Q: The target is a transglycosylase from Bacillaceae, with this sequence: MSRYTKCESCDTLIQPNQINIYDKTVKPGIQARLWECPSCNHKQLIMVSDKTARRMMQDNRKDREKISGINKQSALLRKNNKLTQTKAQTFLMQVEKIQRQIDKRTEQLDTRVRSLTNEYQEAL

The starting minibinder is: SKKEIIEAIEKIISELEETYGGKNFVANVIISDMETALSMAKSGDKKFSSTALALIDKGMPDLPDNKKNRRALDLLQDLFVLVQEQ

A model of the two together, with the target as the first chain:
């Protein structure tokens, strides 16, 4: 049941409770998220973000909340035999629209975060 | 319900195991945290709701928001809403 991950630098087997993920400011507005091997202190970079990327991540989270709320409302109406075909179709269209927004933003985020991470990887 | 919450937690664990095969540090932390939440849900621990919400809020920002992680992030959000309803 124990889950181990090997440090790529020193080959130490690391348990999840030994992993401390933290943020470091690289420069104003630029954050690196990383963890440090408890054995050899080698830093493992998870991602680098700027204010725009962080806003986009928050917007995606808010959009996921909207989808969950719509699905909950739909399920409640269905359970109570109050979900008409018209209302079900409206909910489906709303969810699909929000999913397309998340898909688009996720593509932009992936590109932006990958670029930032590559730019700052050697500075860490 | 308790059953729905347990199933939702199990889905998250299964998704991350399928995606990473135990070889990603962030995923392993989230899986370990979800195993803690699962144990609390099964035992009826009175701190389950507050702990589960905190663990989800901790884990979601650590996963890069990309296509590979999309399903796991969606499942974490679904669990968050289910727990809030408890």
């Amino acid at each position: 049941m124990s889950r181990y991950t090997k440090c790529e630098s020193c080959d130490t087997l690391i348990q999840p409770n030994q992993i401390n993920i933290y943020d470091k400011t690289v420069k104003p507005g630029i954050q690196a998220r990383l963890w440090e091997c408890p054995s050899c202190n080698h830093k493992q970079l998870i991602m680098v973000s700027d204010k725009t990327a962080r806003r986009m991540m928050q917007d995606n989270r808010k959009d996921r909340e909207k989808i969950s709320g719509i699905n909950k409302q739909s399920a409640l109406l269905r359970k109570n035999n109050k979900l008409t075909q018209t209302k079900a179709q409206t909910f489906l269209m709303q969810v699909e629209k929000i999913q397309r927004q998340i898909d688009k933003r996720t593509e932009q985020l992936d590109t932006r975060v990958r670029s930032l991470t590559n730019e700052y990887q050697e500075a860490l | 319900s308790k059953k729905e919450i347990i199933e939702a937690i199990e889905k998250i664990i299964s998704e991350l195991e399928e995606t990473y095969g135990g070889k990603n540090f962030v995923a392993n932390v989230i899986i370990s945290d979800m195993e803690t939440a699962l144990s609390m849900a099964k035992s009826g621990d009175k701190k389950f709701s507050s702990t589960a919400l905190a663990l989800i809020d901790k884990g979601m920002p650590d996963l890069p928001d990309n296509k590979k992680n999309r399903r796991a992030l969606d499942l974490l959000q679904d669990l968050f809403v289910l727990v809030q309803e408890q």

A: All the structures and effects on binding discussed here are computed predictions, not laboratory measurements.

Q: Is the binder variant D62E/D74T predicted to be stronger than the starting design?

A: No, far weaker. E62 still rests against target I21 but loses the salt bridge to target R33, and T74 only grazes target R64, where D74 formed a salt bridge. Losing charge pairing is a plausible cause, though the mutations cannot be separated. The start remains the baseline.

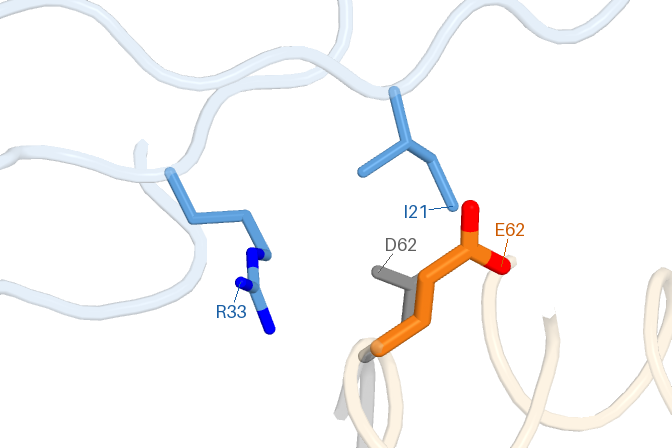
Binder mutation D62E is shown with the old side chain gray, the new one orange, and target I21 and R33 blue. Only one of the repeated predictions is pictured each time, with dashes for its possible hydrogen bonds; the text counts only contacts that most of the models share.

Q: Is N24M/D74T predicted to bind the target more strongly?

A: No, it appears to bind much more weakly. In a binder loop, M24 gives up only a faint contact with target T5, while T74 again loses the salt bridge to target R64. Both poor designs share D74T, which suggests this acid matters, without isolating it.

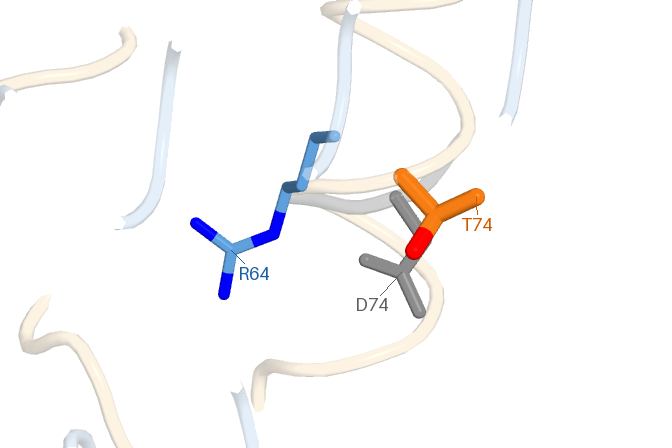
Binder mutation D74T is shown beside target R64.

Q: What happens to binding when the binder carries F25A?

A: Predicted binding improves, and F25A enters the baseline. On helix 2, the phenylalanine lay against target T5, I14, I19 and W35, and alanine keeps all but I14. The ring may be too bulky here, with a methyl group letting the helix settle more comfortably.

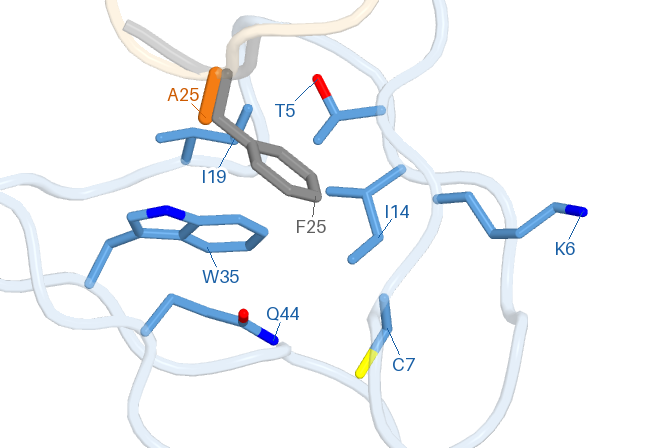
Binder mutation F25A is shown among target residues including T5, I14, I19 and W35.

Q: Is V29L/N66R expected to be a stronger binder than that baseline?

A: No, far weaker. In the loop after helix 3, R66 gains a salt bridge and a backbone hydrogen bond with target D110. However, L29 touches target P16 without valine's contact with I19, and binder P61, D62 and P64 lose contacts with target R33, I21 and I46, respectively. The larger side chains may shift the binder, costing more than the new bonds repay.

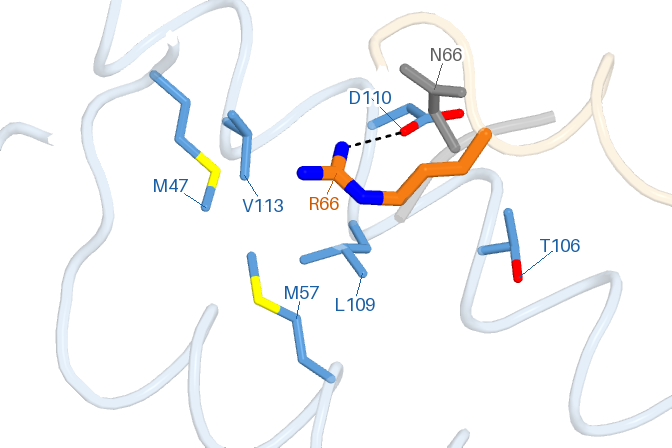
Binder mutation N66R is shown with target L109, D110 and their neighbours.

Q: Is D65L/Q77A predicted to bind more strongly?

A: No, it appears to bind more weakly. Binder D65 hydrogen-bonded to target N60 and paired with target R64. Leucine can do neither, and lies against target M57 and L109. A77 keeps glutamine's contacts with target R64 and E65, so lost polarity at binder position 65 seems the likelier cause.

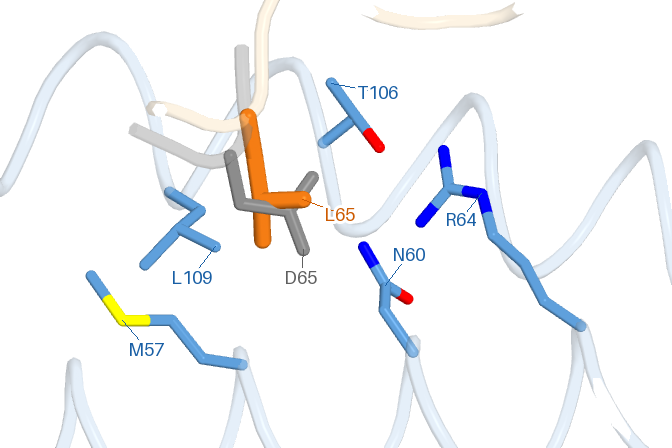
Binder mutation D65L is shown with target M57, N60, R64, T106 and L109.

Q: What happens to binding with I31M/F80K?

A: It is predicted to improve, and both mutations join F25A in the baseline. M31 leans on target R3 as isoleucine did, and neither F80 nor K80 makes a lasting target contact. Elsewhere, binder N28 gains a hydrogen bond to the backbone of target Y4, while binder D57 loses its salt bridge to target R61. These contacts don't establish which mutation helps, or why.

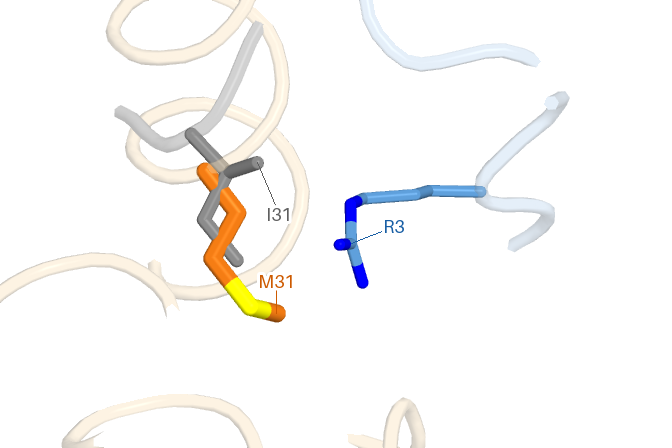
Binder mutation I31M is shown next to target R3.

Q: Is N24H/E85D modelled as a stronger binder than the baseline?

A: No, equivalent, so neither mutation is kept. Near the end of helix 4, D85 forms a salt bridge with target K72, which E85 only brushed, and H24 has no stable partner on the target. A charge pair near the rim may add little because water competes for both charges.

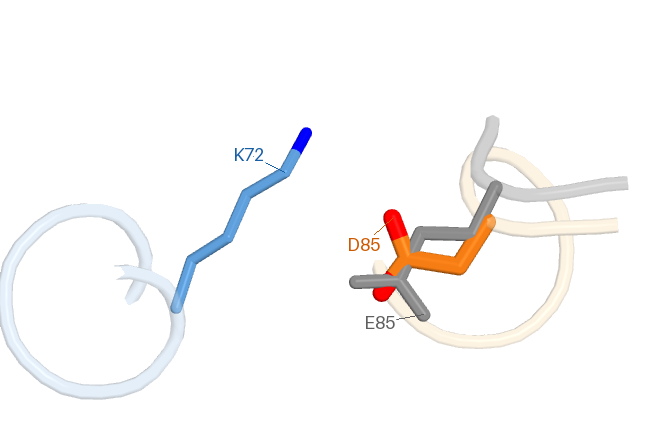
Binder mutation E85D is shown beside target K72.

Q: Is D65Q predicted to bind the target more strongly?

A: No, it appears comparable, and D65 stays. Glutamine loses the salt bridge to target R64 but keeps the hydrogen bond to target N60 and adds another to the backbone of target M57. This suggests the position can do without a charge if it still makes hydrogen bonds.

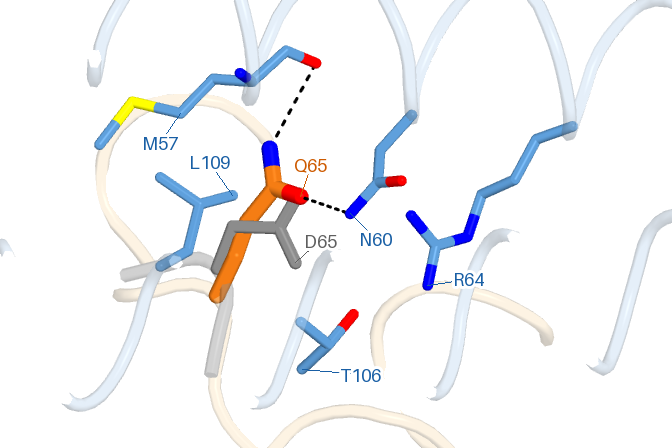
Binder mutation D65Q is shown among target residues including M57, N60 and R64.

Q: What happens to binding when the binder carries D65F?

A: Predicted binding deteriorates sharply. The ring touches target N60, R64, I102 and L109, but the hydrogen bond and salt bridge are gone, and binder L73 loses contact with target R64. Taken with the leucine and glutamine designs, this suggests that hydrophobic bulk cannot replace a polar partner for target N60.

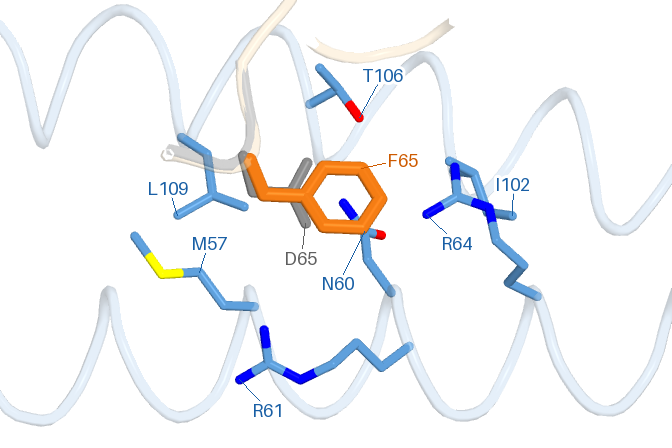
Binder mutation D65F is shown among target residues including N60, R64, I102 and L109.

Q: Is M31D expected to be a stronger binder than the baseline?

A: No, equivalent, and M31 stays. Aspartate replaces methionine's packing against target R3 with a salt bridge, but binder E35 loses its own bridge to that arginine. The target seems simply to exchange one acidic partner for another.

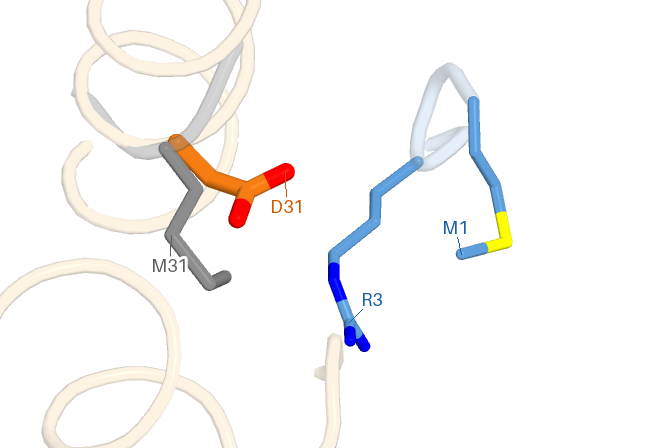
Binder mutation M31D is shown with target M1 and R3.

Q: Is D62Y/P64W predicted to bind more strongly?

A: No, it appears comparable, and the baseline holds. Y62 stays against target I21 but drops a backbone hydrogen bond with target R33. W64 keeps proline's contact with target M47 and trades target I46 for M57 and V113. There seems to be room for aromatic rings here, but no net reward.

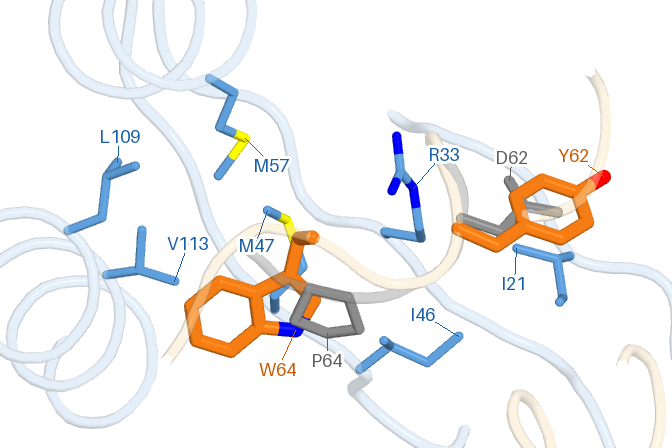
Binder mutations D62Y/P64W are shown among target residues including I21, R33, M47, M57 and V113.

Q: What happens to binding with M31D/K67R?

A: It is predicted to stay level, so neither is carried forward. Binder K67 formed a salt bridge with target E107, and arginine bridges to both E107 and D110. D31 again pairs with target R3 as binder E35 lets go. Rearranging charge pairs among residues already in contact apparently adds little.

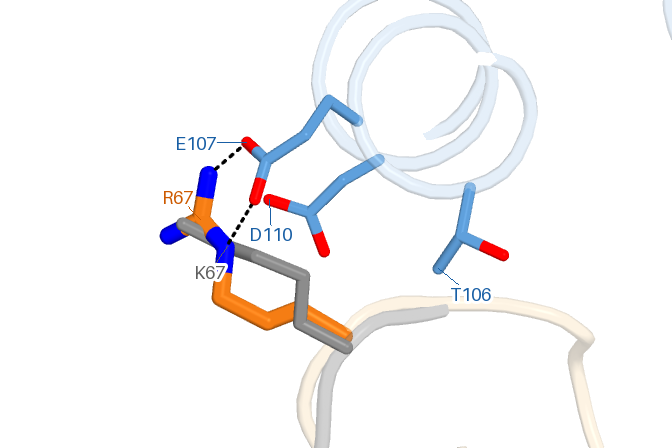
Binder mutation K67R is shown with target T106, E107 and D110.

Q: Is D65E/E85D computed to be a stronger binder than the baseline?

A: No, equivalent, and the baseline is unchanged. E65 preserves aspartate's hydrogen bond to target N60 and salt bridge to target R64, which fits a preference for polarity there. D85 again pairs with target K72 without evident benefit.

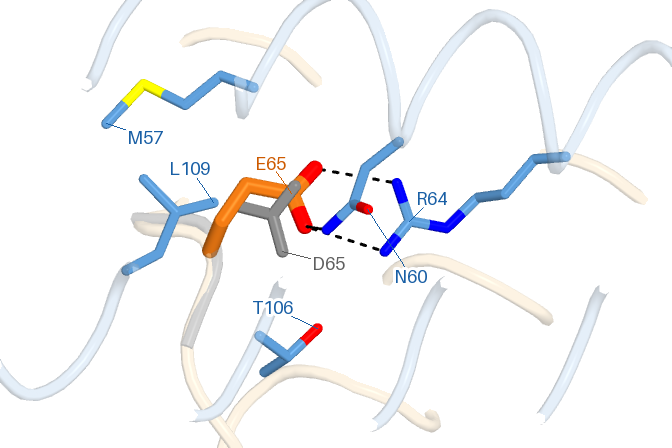
Binder mutation D65E is shown with target N60, R64 and their neighbours.

Q: Is N28M/R70P predicted to bind the target more strongly?

A: No, it appears to bind far more weakly. M28 touches target R3, Y4, T5 and P16, but loses asparagine's hydrogen bonds to T5 and the Y4 backbone. P70 gives up contact with target I102 and a salt bridge to target D103. Proline also lacks a backbone amide hydrogen and may distort helix 4, so either mutation could be responsible.

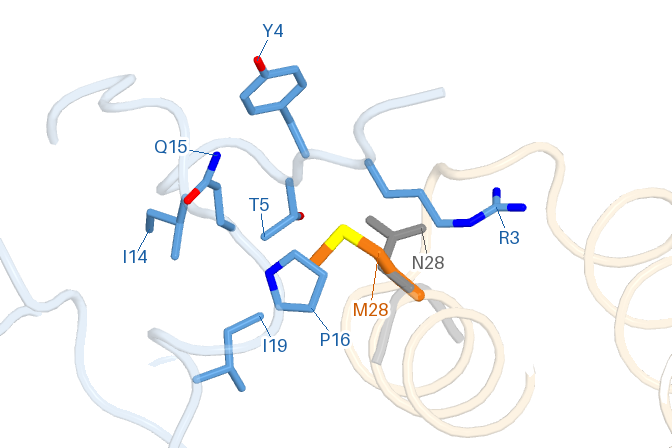
Binder mutation N28M is shown among target residues including R3, Y4, T5 and P16.

Q: What happens to binding when the binder carries R70A?

A: Predicted binding stays level, and the mutation is not kept. Alanine also loses the contacts with target I102 and D103, but removes a positive charge from beside target R64, and these effects may cancel. The drop with N28M/R70P therefore probably reflects proline itself, the mutation at 28, or both.

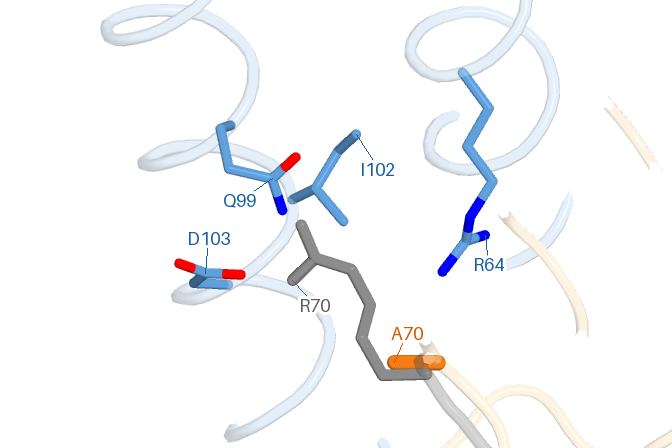
Binder mutation R70A is shown with target R64, Q99, I102 and D103.

Q: Is I13W expected to be a stronger binder than the baseline?

A: No, equivalent, and I13 stays. On helix 1, isoleucine only skimmed target R3, and tryptophan finds no consistent target contact. Binder M31 and E35 lose their contacts with target R3 at no apparent cost, which suggests those are dispensable.

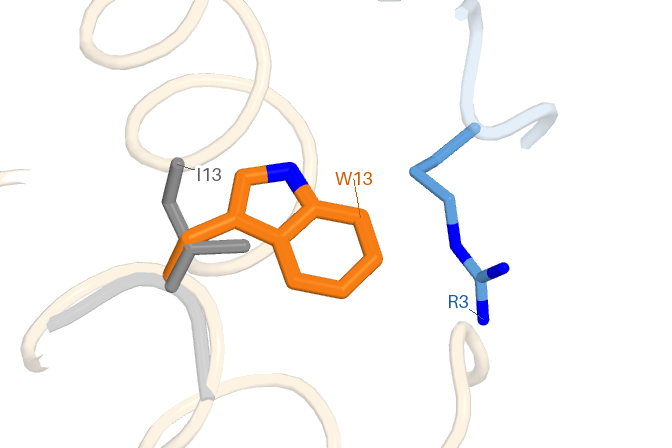
Binder mutation I13W is shown with target R3.

Q: Is V26R/E35Y predicted to bind more strongly?

A: No, it appears far weaker. The binder cannot be placed reliably on the target, so its new contacts are unknown. V26 sat against target I21 and I46, a hydrophobic patch that probably suits arginine poorly, and tyrosine cannot reproduce E35's salt bridge to target R3. Neither mutation can be blamed alone.

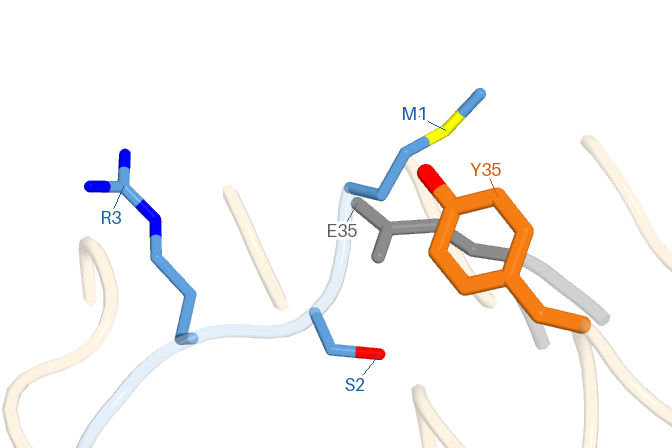
Binder mutation E35Y is shown with target M1, S2 and R3.

Q: What happens to binding with P61D/D62S?

A: It is predicted to stay level, and the baseline holds. Both positions keep their backbone hydrogen bonds with target R33. D61 gains a salt bridge to target R61, while S62 loses contact with target I21 and binder K80 comes close to target R61, a like charge. Gains and losses may balance.

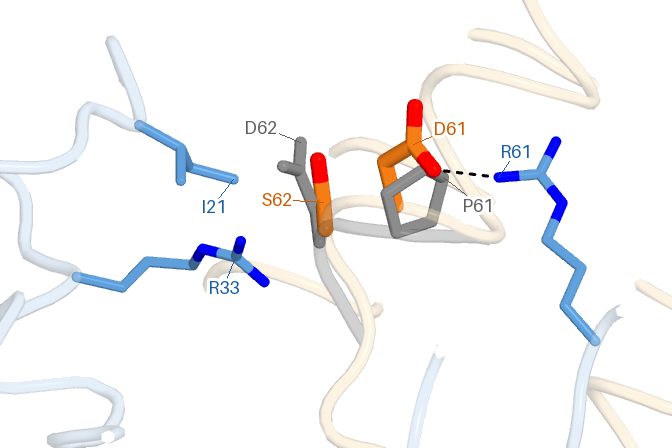
Binder mutations P61D/D62S are shown with target I21, R33 and R61.

Q: Is R70A/Q77A predicted to be a stronger binder than the baseline?

A: Yes, stronger, and both mutations are kept. A70 again removes the like charge near target R64. A77 gives up a hydrogen bond to target S68 and rests against target R64 and E65, while binder M60 and P61 gain contact with target R61. R70A alone was neutral, so Q77A seems to make the difference in this pairing, perhaps by letting helix 4 sit closer. In the weaker D65L/Q77A design, leucine may have masked any benefit.

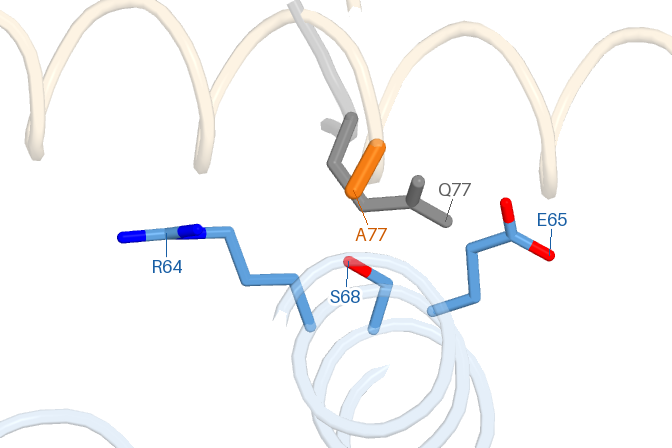
Binder mutation Q77A is shown with target R64, E65 and S68.

Q: Which design is best overall?

A: The one carrying F25A/I31M/R70A/Q77A/F80K, which has a confidently modelled interface and is predicted to bind far better than the start. Its sequence is: SKKEIIEAIEKIISELEETYGGKNAVANVIMSDMETALSMAKSGDKKFSSTALALIDKGMPDLPDNKKNARALDLLADLKVLVQEQ

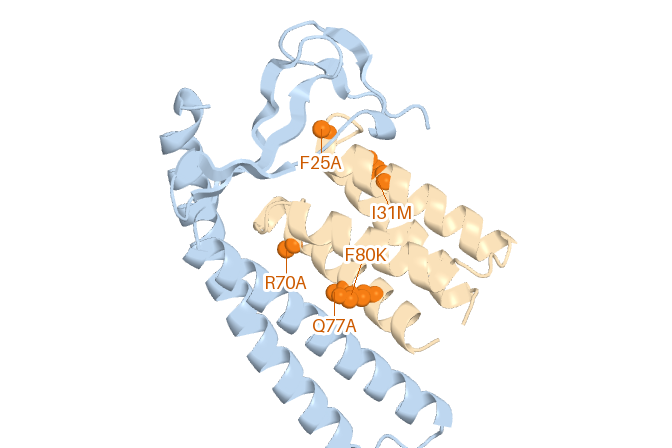
The whole final complex is shown with the target pale blue, the binder pale orange, and side chains that differ from the start as orange spheres.

Q: What does this target want from a binder?

A: On helix 2, the predictions favor compact hydrophobic side chains: A25 against target W35, V26 against target I46, and V29 against target P16 and I19. Beside them, a polar N28 hydrogen-bonds to target T5.

Around target N60 and R64, they favor a hydrogen-bonding side chain at binder position 65, whether aspartate, glutamate or glutamine, and probably an acid at 74. Alanine at 77 does well alongside alanine at 70. M31 and K80 are favored as a pair, and in the final complex they meet target R3 and E65, respectively. Binder positions 13, 61, 64, 67 and 85 tolerate the replacements tried without gaining from them.

The predictions argue against hydrophobic residues at binder position 65 and a bulky ring at 25. Less certainly, because the mutations came in pairs, they disfavor D74T, V29L/N66R, N28M/R70P and V26R/E35Y. Overall, they reward trimming bulk while preserving the central polar contacts more than they reward adding salt bridges.